Researcher: A loop phenylalanine beside a beta strand marks this site on the target, a carbohydrate-binding domain-containing protein from Pinibacter.

The target sequence is: MNVTPVKEKVKASFLSVDFKREGIREVAEIMNGISRHTMKFAPWKEYAYMPHVSFSIGYSNDYIFLKYFVKEKEIRAQANQLQGSVWEDSCVEFFVSFDSGEKGYYNFEFNCFGNFLAAFGPSKTERQFLEKEVMKSIVTHASIIHHEDDDIQWELTAAIPVSSFVHSSINALQGTSCRANFYKCGDLLSDPHFVAWSNIESAAPNFHLPEYFGSVEF

The starting 64-residue minibinder is: MEKIITLDQLLKIMKKMGIKEATITNEDEKSLDDIIIEAMQKKFPDMTKEEVVKKFYEEVEKIK

How do they meet?

Modeller: All structures and binding effects here are computed, not measured. The binder's strand, Glu21 to Thr25, pairs with the target strand around Ala142. Binder Leu7, Leu10, Ile24 and Leu32 gather around that phenylalanine, target Phe113.

Researcher: Does Asn26His in the binder improve recognition of the target?

Modeller: No, predicted recognition worsens greatly. Asn26, just past the binder's strand, hydrogen-bonds to the backbone of target Ile138 and Thr140 and rests against Val139. The mutant cannot be placed reliably, perhaps because a histidine ring cannot reproduce the small amide's bonding geometry.

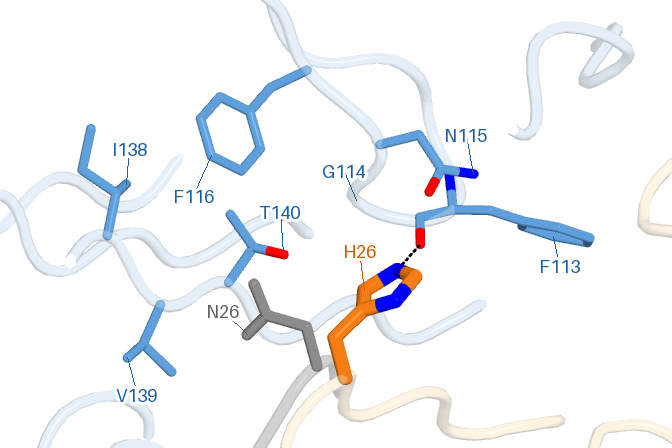
Asn26His is shown with the old side chain gray, the new one orange, and target residues including Ile138, Val139 and Thr140 blue. These views use one predicted model apiece and draw its polar contacts as dashes; the discussion ignores those that don't recur across predictions.

Researcher: Where does Ala22Arg with Ile24Lys stand against the best design so far?

Modeller: Far behind in predicted binding. These strand positions form backbone hydrogen bonds with target Ile144 and Ala142 respectively, and binder Ile24 also contacts target Phe113. No dependable complex emerges. Long, charged side chains probably suit this nonpolar patch poorly, though neither replacement is tested alone.

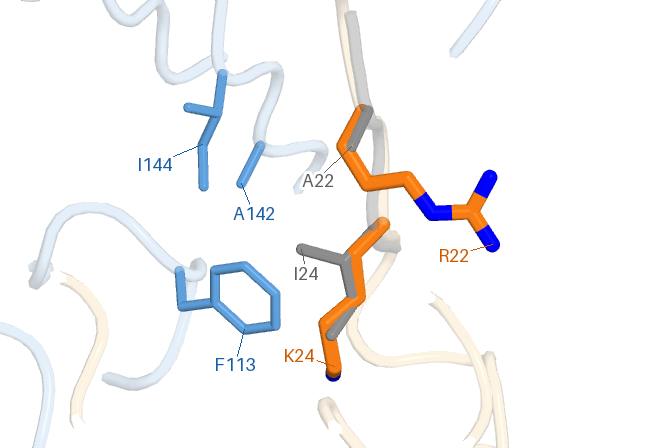
Ala22Arg and Ile24Lys appear with target Phe113, Ala142 and Ile144.

Researcher: What would you expect Asn26Tyr to do to binding strength, if anything?

Modeller: Probably weaken it severely. The mutant's position is uncertain, so its contacts are unknown. A bulky aromatic ring seems unlikely to fit where asparagine reaches the target backbone.

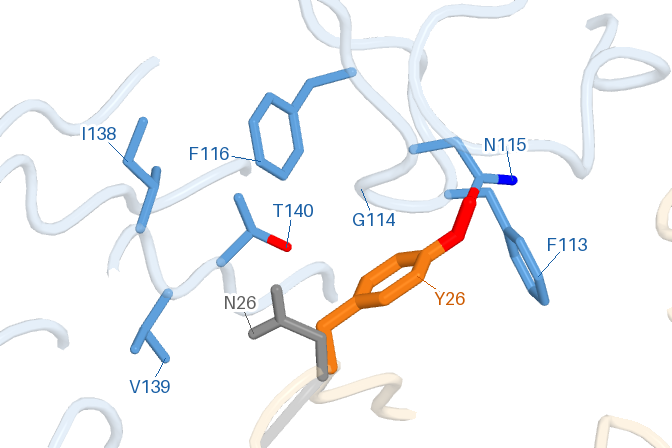
Asn26Tyr appears near target Phe116, Ile138 and Thr140.

Researcher: Say whether Met14His with Ile19Ser raises binding.

Modeller: It doesn't; predicted binding falls sharply, with no trustworthy docking. Met14, in the binder's first helix, only grazes target Ile144 and His147, while binder loop residue Ile19 has no lasting target contact. Those contacts hardly explain the loss; making both positions polar might disturb the binder's own fold.

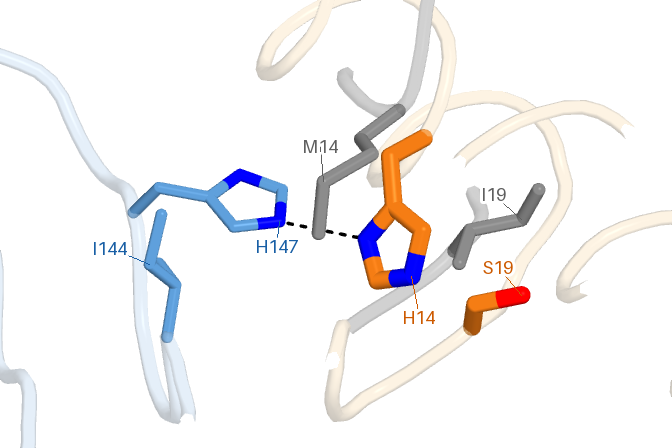
Met14His and Ile19Ser are drawn with target Ile144 and His147.

Researcher: For Asn26Gln, what is the direction of any change in binding?

Modeller: Steeply downward in the prediction, again without a reliable placement. Glutamine keeps the amide but adds a methylene. Taken with histidine and tyrosine, this suggests that bonding to the backbone of target Ile138 and Thr140 depends on asparagine's short reach as well as its polarity.

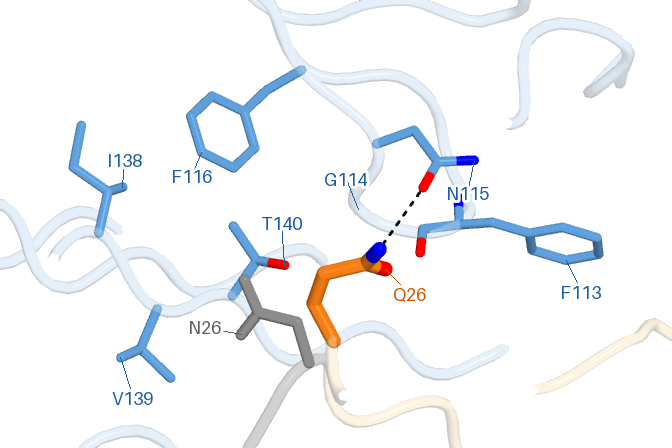
Asn26Gln is shown beside target Ile138, Val139 and Thr140.

Researcher: Does Leu11Lys confer better recognition?

Modeller: No, modelled recognition worsens. Leu11, in the binder's first helix, lies against target Ile75 and His147. Lysine meets target Ile152 instead, while binder Glu21 gains contact with target Ser143. Bringing a polar tip near the isoleucines probably costs more than those contacts repay.

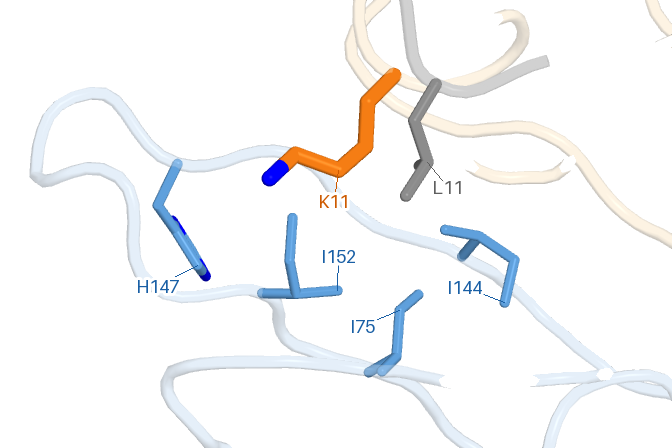
Leu11Lys appears among target Ile75, His147 and Ile152.

Researcher: How does Ala22Gly compare with the best design so far?

Modeller: Its predicted binding is behind. The binder shifts: position 22's backbone bond moves from target Ile144 to His147, and binder Ile24 bonds to target Ile144 and leaves Phe113. Glycine's flexibility may let the strand pairing slip.

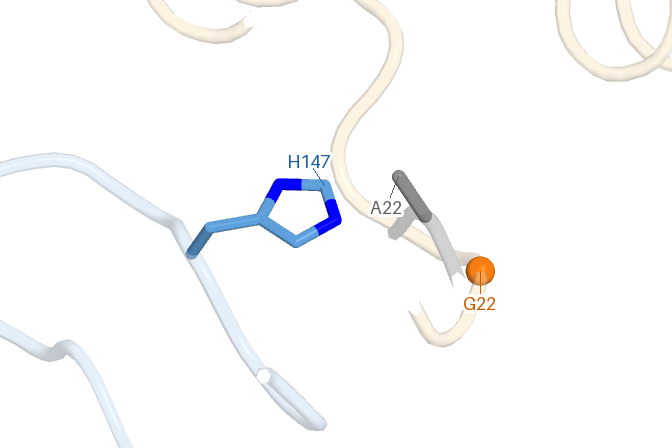
Ala22Gly is shown with target His147, the old binder laid onto the new pose.

Researcher: What effect, if any, would you expect from Glu27Asn?

Modeller: Probably weaker binding. Binder loop residue Glu27 hydrogen-bonds to the backbone of the target's Ile24 and leans on that residue and target Val139. Asparagine merely brushes Val139 and seems too short to bridge the gap. Bonds from binder Thr25 and Asn26 also rearrange.

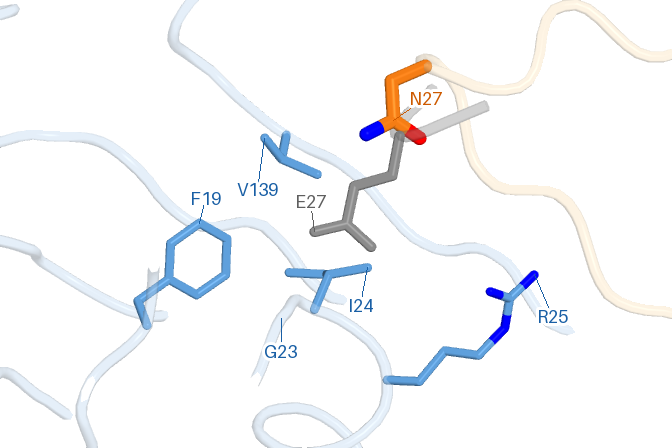
Glu27Asn appears with target Ile24, Arg25 and Val139.

Researcher: Say whether Met17Leu with Ile24Val raises binding.

Modeller: It does, in the prediction, and both replacements carry forward. Position 17, in the first helix, has no persistent target contact before or after. Binder Val24 keeps the contact with target Phe113 and the backbone bond to Ala142, and now also nestles against Ala142. Binder Thr23 gains a hydrogen bond to target Arg25, while binder Leu7 loses target Ala77. The smaller, strand-friendly valine may fit more neatly, but neither replacement can take sole credit.

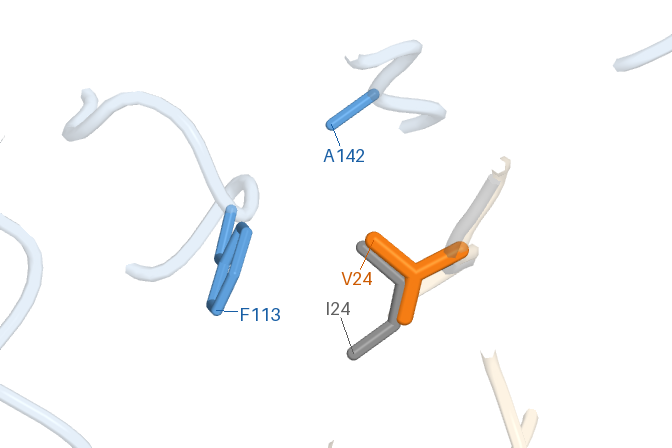
Ile24Val is drawn with target Phe113 and Ala142.

Researcher: Which way, if either, does binding move with Leu7Met and Thr25Trp?

Modeller: Far downward, as computed, and the complex becomes uncertain. Leu7, in the binder's first helix, touches target Ile75, Arg76 and Phe113; binder strand residue Thr25 hydrogen-bonds to target Thr140's backbone. Tryptophan trades a hydroxyl for bulk, and methionine trades branching for flexibility. Either or both could be responsible.

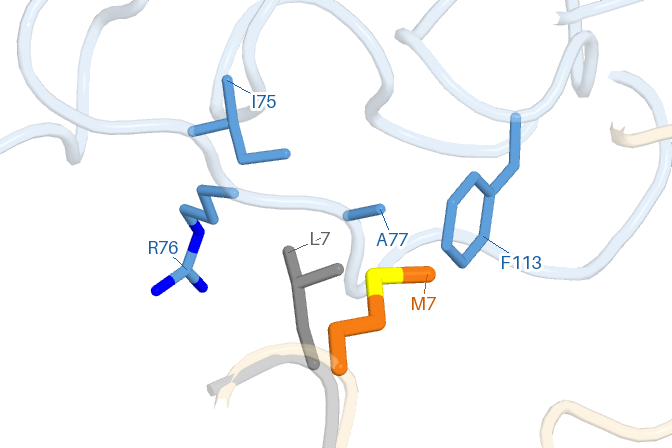
Leu7Met is shown with target Ile75, Arg76 and Phe113, the mutant laid onto the earlier design's pose.

Researcher: Does Leu10Phe improve recognition?

Modeller: Yes, predicted recognition improves, making this the best design so far. In the preceding design, Leu10 in the binder's first helix no longer touches the target consistently. Phenylalanine reaches target Phe113 and Ile144. Binder Ile35 also meets target Phe113, although binder Val24 loses its packing against target Ala142. The larger ring plausibly fills a nonpolar gap.

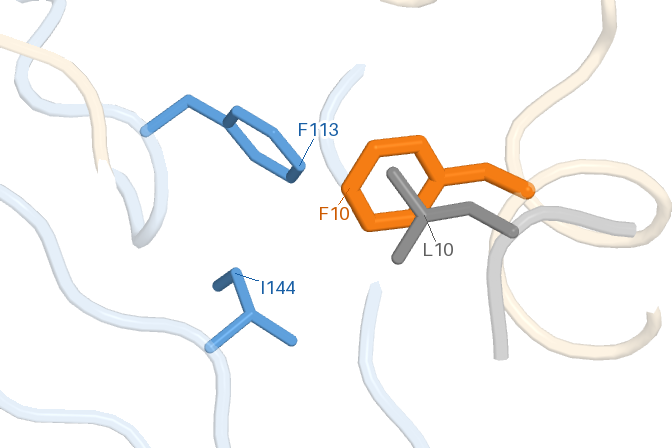
Leu10Phe appears with target Phe113 and Ile144.

Researcher: Where does Leu11Asn stand relative to that design?

Modeller: Behind it in predicted binding. Leucine here contacts target Ile75 and Ile152, whereas asparagine touches and hydrogen-bonds to target His146. As with lysine, a polar side chain appears to be a poor exchange for hydrophobic contact, even with a new bond.

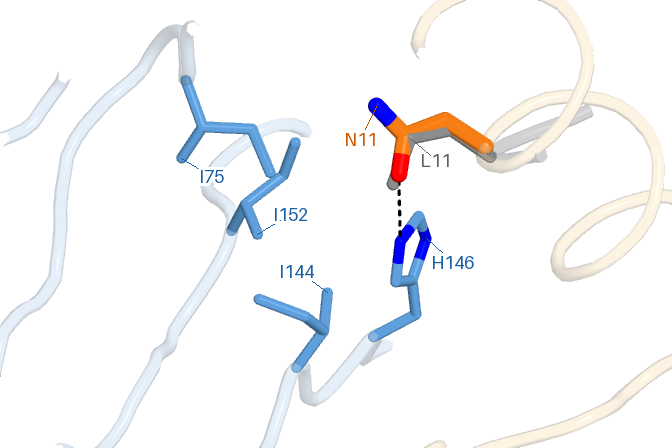
Leu11Asn is shown among target Ile75, His146 and Ile152.

Researcher: What would you expect Lys49Tyr to do to binding?

Modeller: Probably nothing; the prediction is about level, so lysine stays. Neither side chain at this position in the binder's third helix engages the target consistently.

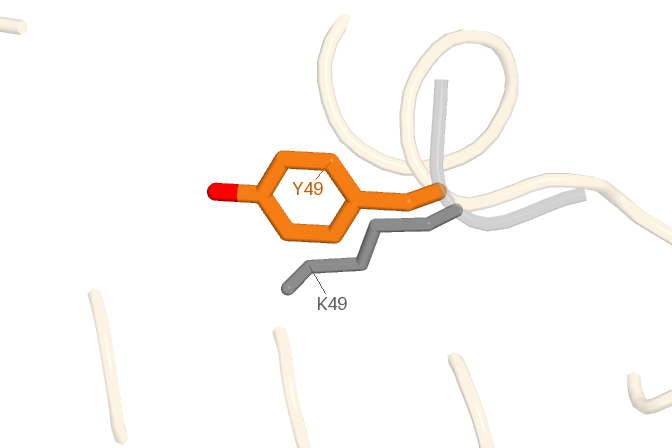
Lys49Tyr is shown with no target residue near enough to draw.

Researcher: Say whether Asp8Glu with Thr23Ser raises binding.

Modeller: It doesn't; modelled binding is essentially flat, and neither is kept. Position 8, in the first helix, makes no regular target contact either way. On the strand, serine loses contact with target His141 but retains target Ser143 and the hydrogen bond to Arg25, suggesting that threonine's methyl is dispensable.

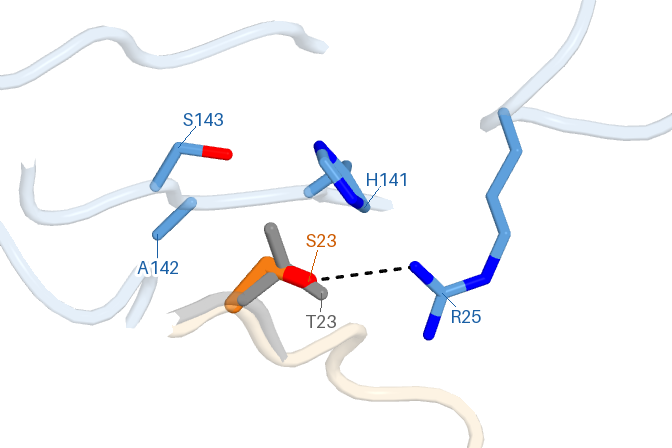
Thr23Ser appears with target Arg25, His141 and Ser143.

Researcher: For Lys20Arg with Ala22Gly, indicate the direction of any change.

Modeller: Sharply downward for predicted binding. The loop and strand positions keep their backbone bonds to target His146 and Ile144, and arginine adds a salt bridge to target Glu148. However, despite some gains elsewhere, binder Leu7, Phe10 and Glu21 lose target Ile75, Ile144 and Ser143 respectively. Glycine is suspect given its earlier result, but arginine's share is unresolved.

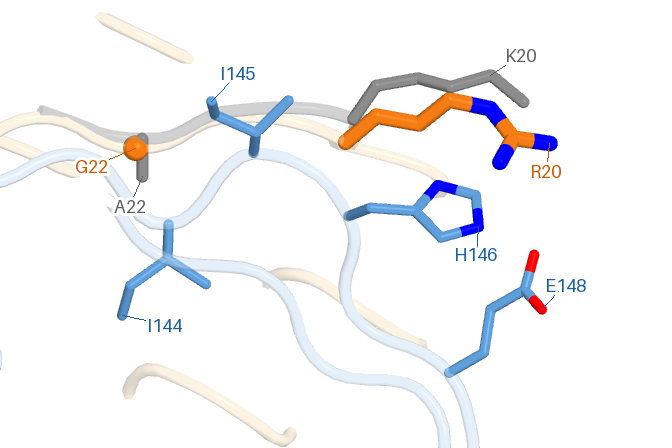
Lys20Arg and Ala22Gly are drawn with target Ile144, His146 and Glu148.

Researcher: Does Leu32Val give better recognition?

Modeller: No, predicted recognition worsens. Both side chains reach target Phe113 from the binder's second helix, but with valine, binder Ile35 loses that ring and binder Thr23 loses its bond to target Arg25. Valine is shorter and less suited to helices, which may unsettle nearby packing.

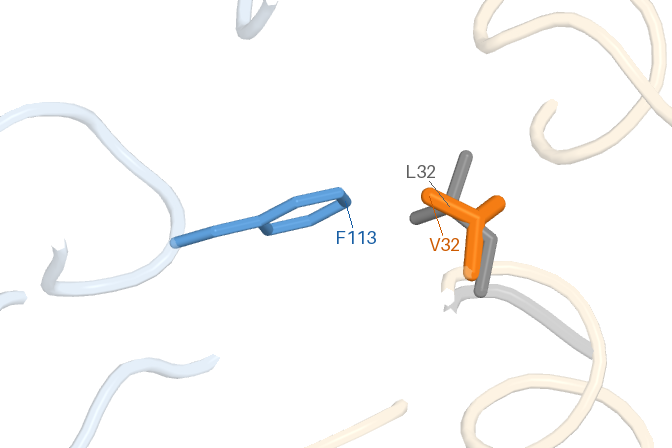
Leu32Val is shown beside target Phe113.

Researcher: Which design is best overall?

Modeller: The one carrying Leu10Phe, Met17Leu and Ile24Val, confidently placed and predicted to bind far better than the start: MEKIITLDQFLKIMKKLGIKEATVTNEDEKSLDDIIIEAMQKKFPDMTKEEVVKKFYEEVEKIK

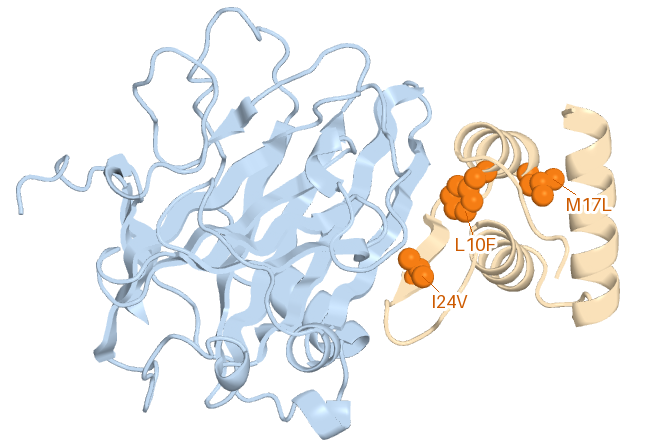
The final complex shows the target pale blue, the binder pale orange, and side chains that differ from the start as orange spheres.

Researcher: What does this target want from a binder?

Modeller: The predictions favor backbone pairing along target Thr140 to His146, beside a hydrophobic cluster around target Phe113 and Ile75. On the binder, that means leucines at 7, 11 and 32, phenylalanine at 10, isoleucine at 35, alanine at 22 and a compact nonpolar residue at 24. The favored polar contacts come from asparagine at 26, glutamate at 27 and small hydroxyl side chains at 23 and 25.

They disfavor larger residues at 26, polar ones at 11, glycine at 22, and shortening 27 or 32. Paired replacements also caution, less directly, against positive charges at 22 and 24, polar residues at 14 and 19, and methionine at 7 with tryptophan at 25.